The target is the acyl carrier protein of Deinococcus geothermalis: MATFDEVKEVIVDKLGVDADKVTPEARFVEDLGADSLETVELIMGLEDKFGISISDEDAEKIRTVQAAVDYIGSKQ

The starting nanobody, numbered sequentially along its chain: EVQLVESGGGLVQPGGSLTLSCAASGFTVDDYILAWYRQAPGKKRELVAGVEEDGGIEYMDSVKGRFTISRDNAKNSVYLQMNSLRAEDTAVYYCAAFSVYDGFLRYWGQGTLVTVSS

This is the structural model for those sequences.
């Protein structure tokens, strides 16, 4: 099962944000400042880290840190 | 049918140059992020260069100053000029187009092999 800390590691790596800003409710674009390419890179980083495939439809719904954690948990 | 078709890959000596081209069909590239990724044997796929729909450009650190990405919306294409090639640049290079407006979309090409070897 994916943990918050494992997802946080990917977010910090892909978005280059301070770990302190990565809270469950943080929104990738509005709160963490992800641009369009960084958003794509984040989704692909999650796929790589957790060995899953995230459909484009599902990726559209992954807008907060907790949504990413929940999604990955549902796929493992 | 949406397609991205890469061309321009091949065998080149260290220090050499190649230009990769990617032609899109089935959609217009104007409002898409265009990017080149590469995957070397036994490695994860990595972003090489990207150009945003508004013209913003990013490069991975190891290719800065050597590679240049450009888009030509009139030809529905994206290019990667690769200069001063090194053995570590050997990989399959993939063209990609992404949209985050009105949904999340990712389109990928089939890849073109670049081999840098003596």
């Amino acid at each position: 099962m994916a943990t918050f800390d494992e997802v946080k590691e990917v977010i910090v790596d892909k978005l280059g944000v301070d770990a302190d800003k990565v809270t469950p409710e943080a929104r990738f674009v509005e709160d963490l400042g992800a641009d369009s390419l960084e958003t794509v890179e984040l989704i692909m980083g999650l796929e790589d880290k957790f060995g899953i495939s995230i459909s484009d439809e599902d990726a559209e719904k992954i807008r907060t840190v907790q949504a990413a954690v929940d999604y990955i948990g549902s796929k493992q | 049918e949406v397609q991205l078709v890469e061309s321009g890959g091949g065998l080149v000596q260290p220090g050499g140059s190649l230009t990769l081209s990617c032609a899109a069909s089935g959609f217009t590239v104007d409002d898409y992020i265009l990017a080149w990724y590469r995957q070397a044997p036994g490695k994860k796929r990595e972003l090489v260069a990207g150009v945003e729909e508004d013209g913003g450009i990013e490069y991975m650190d190891s290719v800065k100053g050597r590679f240049t990405i450009s888009r030509d919306n009139a030809k529905n294409s994206v290019y990667l000029q690769m200069n001063s090639l090194r053995a570590e640049d050997t990989a399959v290079y993939y063209c990609a187009a992404f949209s985050v407006y009105d949904g999340f979309l990712r389109y990928w090409g089939q890849g073109t092999l670049v081999t840098v070897s003596s």

Every structure and outcome here is a computational prediction, and none is a measurement.

The first mutant is F104L, in CDR3, where the binder's Phe104 rests against the target's Val40, Ile43, Asp56, Ala59 and Glu60. Is it predicted to bind worse than the starting design, our incumbent? Yes, worse. Leu104 keeps Val40, Ile43 and Ala59 and makes a backbone hydrogen bond with Asp56, but no longer reaches Glu60. The smaller side chain probably covers this broad patch less well than a ring.

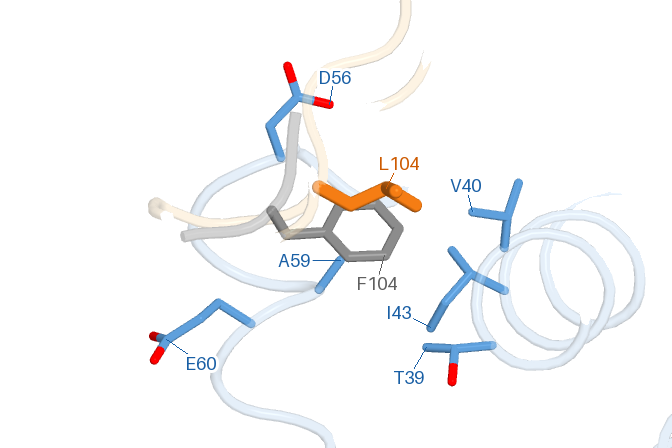
F104L, with the old side chain gray, the new one orange, and target residues including Val40, Ile43, Asp56 and Ala59 blue. Dashes in these pictures mark polar contacts in a single prediction; the description keeps to bonds found in a majority of the models.

V100N puts an amide in place of a CDR3 valine that touches the target's Ser36. Does it help or harm predicted binding? Neither, really, and the incumbent stays. Asn100 keeps Ser36 and hydrogen-bonds to the target's Thr39, while the binder's Glu52 loses its bond to the target backbone. Gain and loss may cancel.

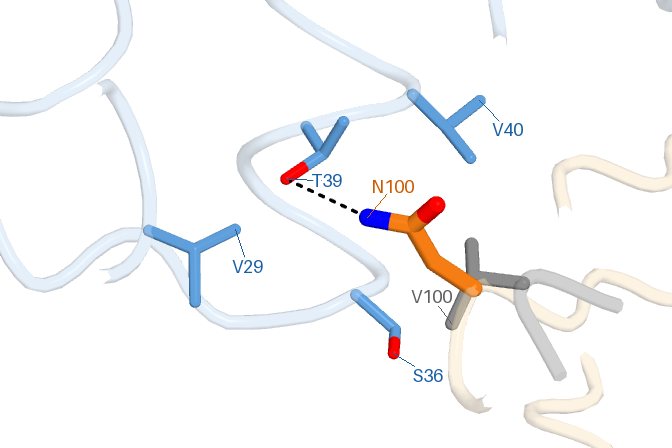
V100N beside the target's Ser36, Thr39 and Val40.

G103R gives a long, charged side chain to a CDR3 position that only grazes the target's Glu60. What should we expect of binding? It is likely impaired. The pose shifts, with Arg103 lying against the target's Val29, Asp35 and Ser36 and bonding to the backbone of Ala34. The binder's Ile33 loses Ser36 and Leu37, so the new contacts seem to come at the expense of established packing.

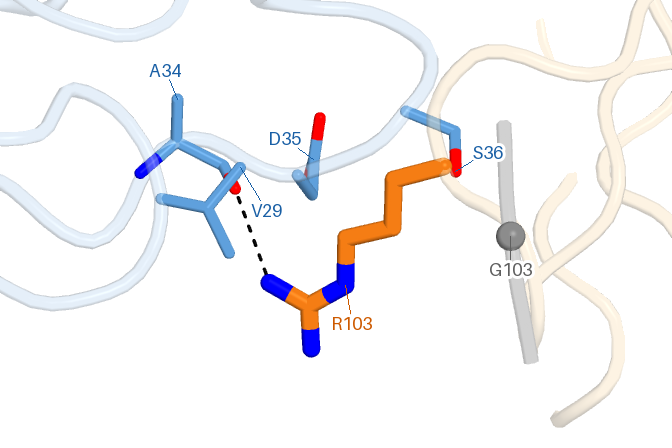
G103R near the target's Val29, Ala34, Asp35 and Ser36, with the old binder laid onto the new pose.

F98M replaces the CDR3 ring that sits on the target's Leu37 and Val40. True or false: would this favor binding? False; it is predicted to disfavor binding heavily. No reliable pose emerges, so we have no new contacts to read. Methionine is hydrophobic too, which suggests that the ring's flat, rigid shape matters.

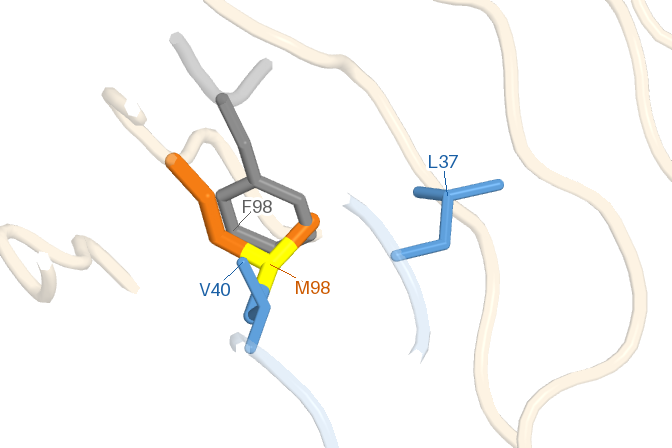
F98M with the target's Leu37 and Val40.

Now take E52F, E58Y and R106Y together. Both CDR2 glutamates lie near the target's like-charged Asp35, and Glu52 hydrogen-bonds to the backbone of its Leu37. In CDR3, Arg106 forms salt bridges with the target's Glu47 and Asp56 and hydrogen bonds with Ile54 and Asp56. Is the set harmful or helpful to the complex? Harmful, by prediction. In a shifted pose, Phe52 touches Leu37, Tyr58 finds no steady partner, and Tyr106 lies on the target's Ser36 and Val40. The lost salt bridges are a plausible cause, though we cannot separate the replacements.

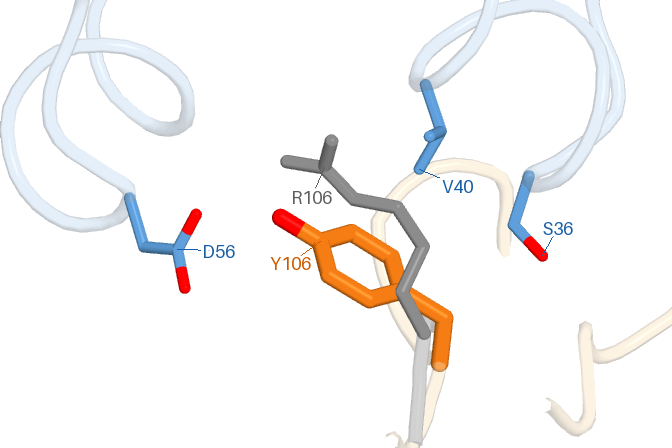
R106Y with the target's Ser36, Val40 and Asp56, the old binder superimposed on the new pose.

The next mutant combines E52L, I57L and L105K. The binder's Glu52 sits by the target's Asp35 and Leu37, Ile57 in CDR2 has no regular contact, and Leu105 in CDR3 just brushes the target's Asp56. Does this improve or worsen modelled binding? It worsens it. Leu52 packs against Asp35 and Leu37, Leu57 stays clear, and Lys105 meets Asp56. However, the binder's Phe98 loses the target's Leu37, and its Phe104 loses Val40 and Ile43. That loosened aromatic packing may outweigh the gains.

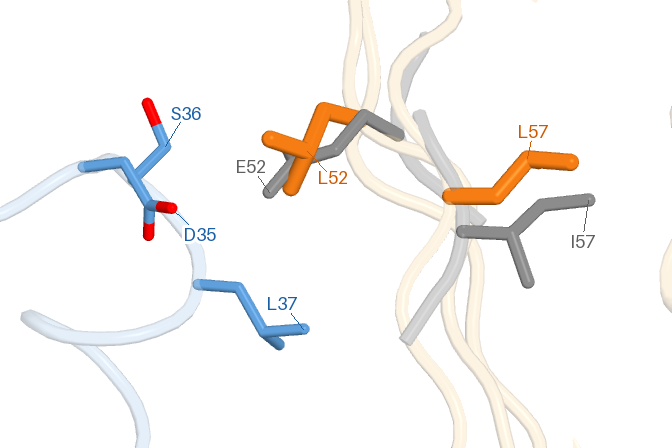
E52L and I57L with the target's Asp35, Ser36 and Leu37.

E52Y changes only the glutamate that neighbors the target's Asp35 and bonds to the Leu37 backbone. Is this mutant expected to bind worse than the incumbent? Yes, it is. Tyr52 hardly reaches Leu37, the pose moves, and the binder's Ile33 comes away from the target's Ser36 and Leu37. A charge repulsion is gone, but the ring seems to fit poorly here.

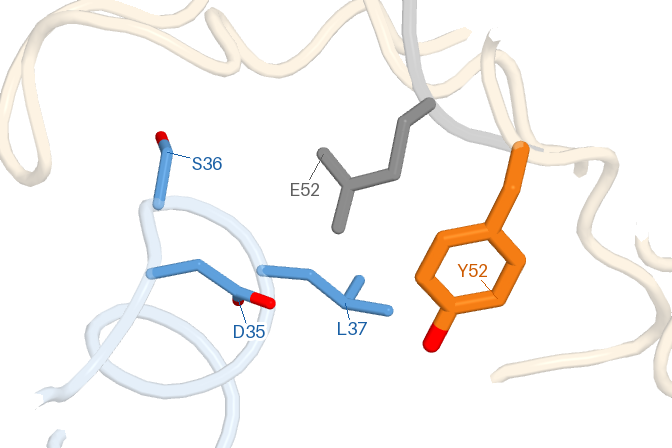
E52Y beside the target's Asp35, Ser36 and Leu37.

Consider E52K, G103D and F104K. The binder's Glu52 faces the target's Asp35, its Gly103 skims Glu60, and its Phe104 covers the patch around Val40 and Ile43. Do these replacements help or harm? They harm predicted binding, though only slightly. Lys52 forms a salt bridge with Asp35, Asp103 sits against the like-charged Glu60, and Lys104 leaves the hydrophobic patch to lie on the target's Asp56 and Glu57. The new bridge may offset part of the cost.

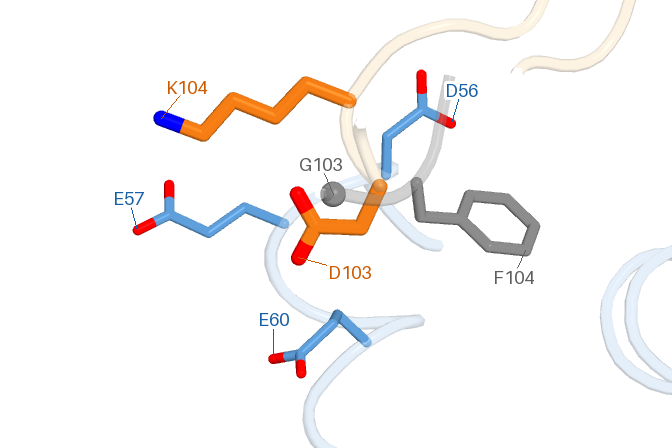
F104K and G103D with the target's Asp56, Glu57 and Glu60, the old binder overlaid on the new pose.

F104K alone exchanges the ring on the target's Val40, Ile43 and Ala59 for a flexible, charged chain. What is the expected outcome? Binding is likely to be severely impaired, and no dependable pose is found. A charge presumably suits this nonpolar patch badly, even with acids nearby. The other replacements in the previous mutant apparently cushion the loss.

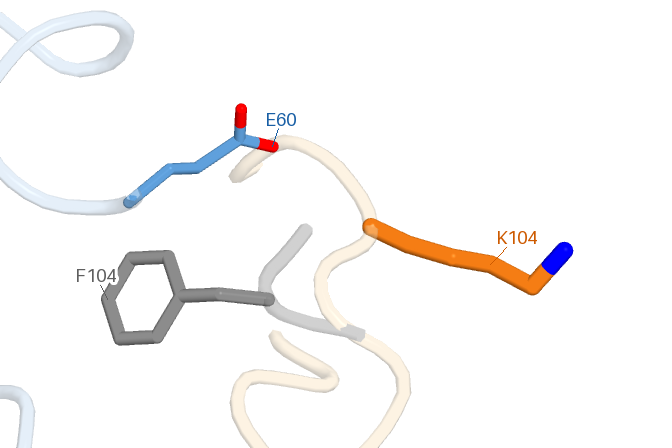
F104K and the target's Glu60, with the old binder laid onto the new pose.

Suppose F104K comes with G50M and G103H instead. Gly50 in CDR2 lightly touches the target's Leu37, and the binder's Gly103 grazes Glu60, at the edge of the patch under Phe104. Is it true that this would favor binding? No; predicted binding is far worse. The complex has no trustworthy arrangement to inspect. Losing Phe104 could be enough to explain that, so we learn little about the glycines.

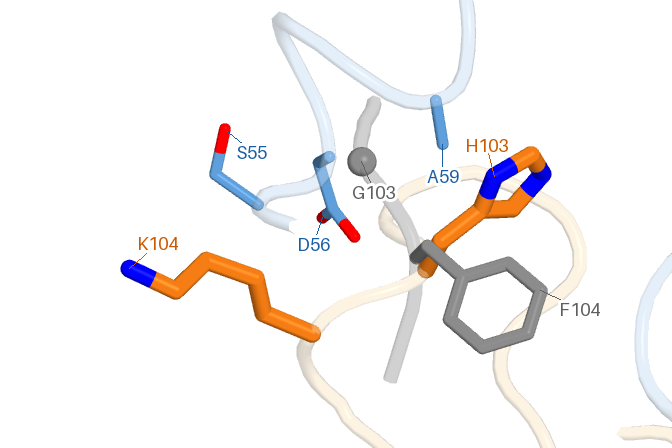
F104K and G103H with the target's Ser55, Asp56 and Ala59, the old binder superimposed on the new pose.

E58Y, F104Y and R106F alter, respectively, the glutamate near the target's Asp35, the ring on its Val40 and Ile43, and the arginine bridging its Glu47 and Asp56. Are they helpful or harmful to the modelled complex? Very harmful, and the binder cannot be placed with confidence. Phenylalanine cannot form salt bridges, and a hydroxyl at 104 may be awkward to bury, but neither effect is isolated.

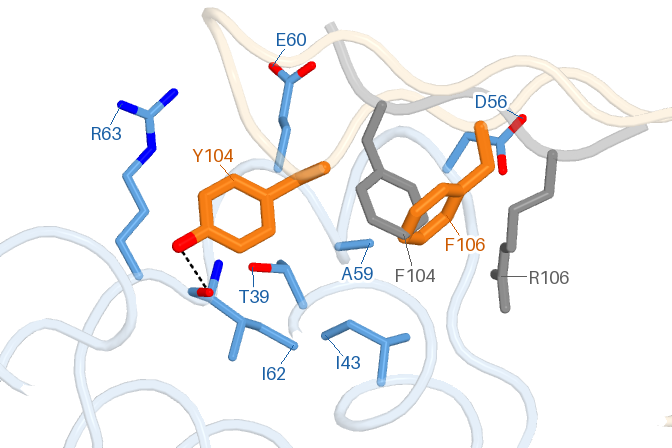
F104Y and R106F among target residues including Ile43, Asp56, Ala59 and Glu60.

E52F by itself removes the acid beside the target's Asp35, along with its bond to the Leu37 backbone. Does it improve or worsen predicted binding? It worsens it greatly, leaving no credible pose. Taken with E52Y, this suggests that an aromatic ring is too bulky or rigid for the site.

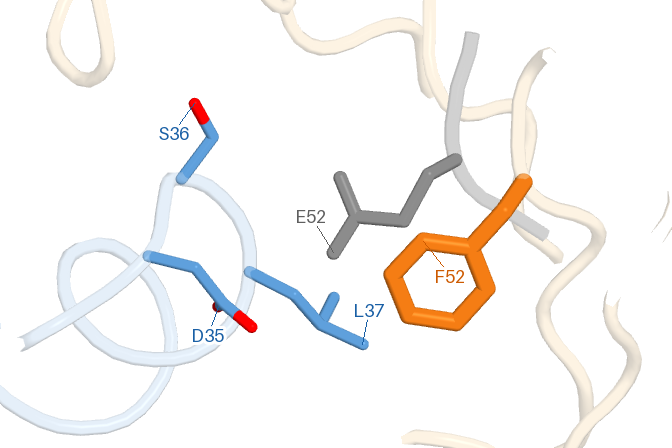
E52F with the target's Asp35, Ser36 and Leu37.

E52L, this time alone, puts a branched aliphatic chain in place of that same glutamate by the target's Asp35 and Leu37. Is it predicted to bind worse than the incumbent? No, it is better, and it becomes the new incumbent. Leu52 packs against both residues, and the binder's Glu53 gains a hydrogen bond to the target's Ser36. Leucine probably relieves the repulsion while fitting where rings do not.

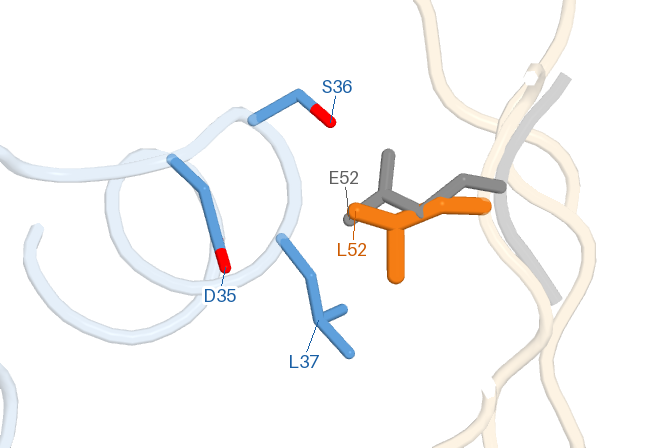
E52L beside the target's Asp35, Ser36 and Leu37.

With Leu52 in place, E58R reverses the charge of a CDR2 residue that now leans on the target's Leu37. Does that help or harm computed binding? It helps, and we carry it forward. Arg58 keeps the Leu37 contact and adds a salt bridge to the target's Asp35. The likely benefit is that this acid, originally faced by glutamates, now has a complementary partner.

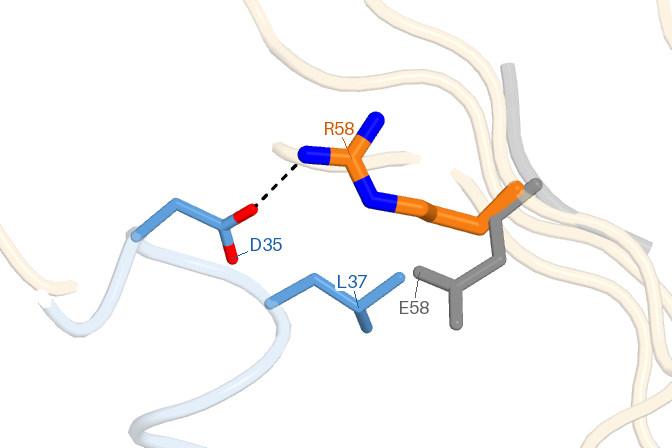
E58R with the target's Asp35 and Leu37.

Next come I57L, D102G and L105K. Neither Ile57 in CDR2 nor Asp102 in CDR3 steadily touches the target, and the binder's Leu105 only skims the target's Asp56. What do we expect against the incumbent? Binding is likely improved, and all three are kept. The new residues are just as detached, and although the binder's Tyr101 now touches the target's Ser36, contacts explain little. A more positive binder may suit this acidic target, or glycine may let the loop settle. Notice that I57L and L105K also appear in an earlier losing mutant, so neither can be credited alone.

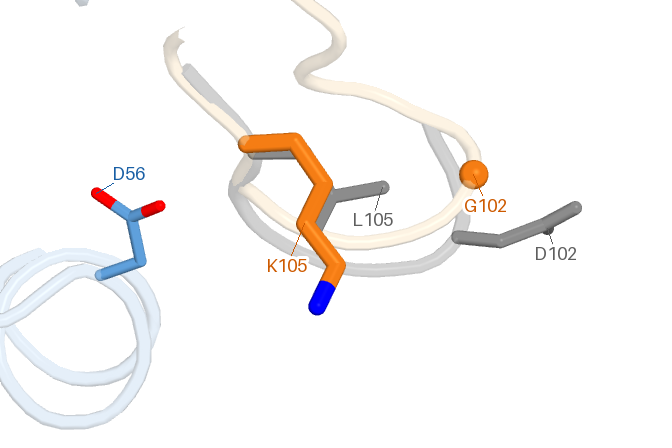
L105K and D102G with the target's Asp56.

V100H places an imidazole where the binder's valine meets the target's Ser36. True or false: should this favor binding? False; the prediction is weaker binding. His100 hydrogen-bonds to the target's Thr39 and Ser36 backbone, but the binder's Tyr101, Phe104 and Arg106 lose their packing on Ser36, Ile43 and Val40, respectively. The ring may displace its neighbors in a way that the smaller asparagine does not.

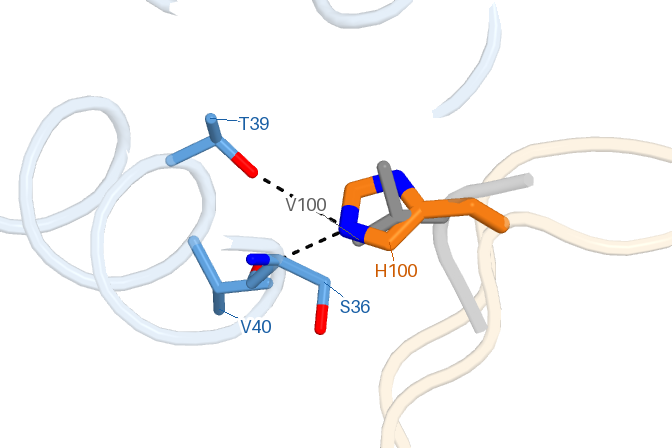
V100H beside the target's Ser36, Thr39 and Val40.

Take G56S, R58K and K105R together. Gly56 in CDR2 makes no lasting contact, the binder's Arg58 pairs with the target's Asp35 and touches Leu37, and its Lys105 brushes Asp56. Is this mutant helpful or harmful to the complex? Neither; it is predicted to be roughly neutral, so the incumbent stands. Lys58 keeps Leu37 and bridges to the target's Asp35 and Glu38, while Ser56 and Arg105 remain peripheral. Either positive side chain seems to serve at 58.

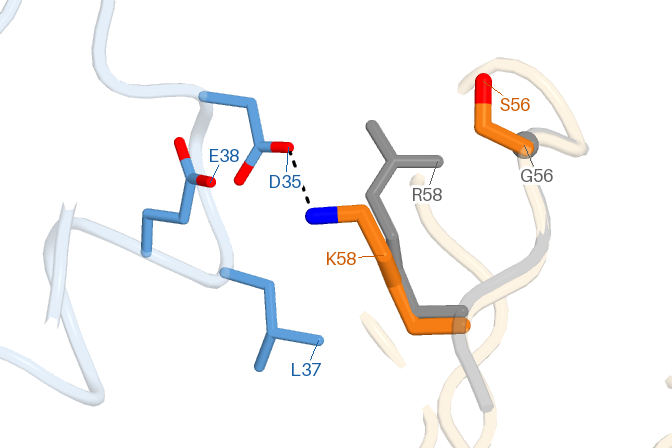
R58K and G56S with the target's Asp35, Leu37 and Glu38.

The best design overall carries E52L, I57L, E58R, D102G and L105K, and is predicted to bind far better than the start, with a confidently modelled interface.

Its sequence is: EVQLVESGGGLVQPGGSLTLSCAASGFTVDDYILAWYRQAPGKKRELVAGVLEDGGLRYMDSVKGRFTISRDNAKNSVYLQMNSLRAEDTAVYYCAAFSVYGGFKRYWGQGTLVTVSS

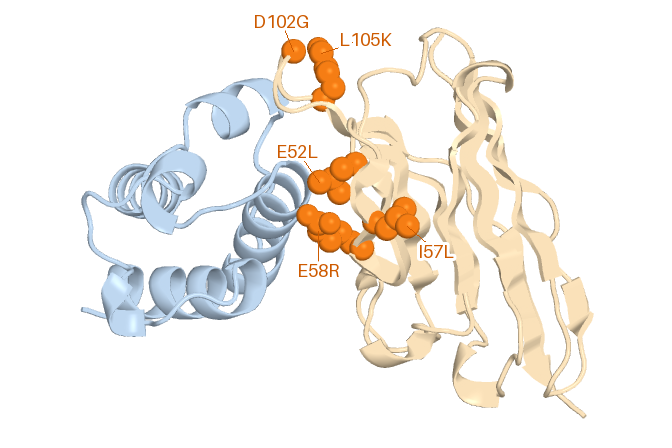
The whole final complex, with the target pale blue, the binder pale orange, and side chains that differ from the start as orange spheres.

So what does this target want from a binder? The predictions favor hydrophobic cover for its helical Leu37, Val40, Ile43 and Met44. In CDR3, that means phenylalanine at both 98 and 104. The binder's Ile33 and framework residues Tyr37, Leu47 and Trp108 extend the cover, with Tyr37 also hydrogen-bonding to the target's Glu41, although no mutant tests these positions.

Around that patch, the predictions favor positive charge facing the target's acids: arginine, or probably lysine, at 58 for Asp35, and arginine at 106 for Glu47 and Asp56, though 106 is varied only in combinations. At 52 they prefer leucine to glutamate, and at 100 a compact valine or asparagine. The binder's Leu57, Gly102 and Lys105 are supported only as a group.

They disfavor aromatic rings at 52, methionine at 98, histidine at 100, arginine at 103, and leucine or lysine at 104. In these models, an added hydrogen bond or salt bridge seldom pays when the existing hydrophobic packing is disturbed.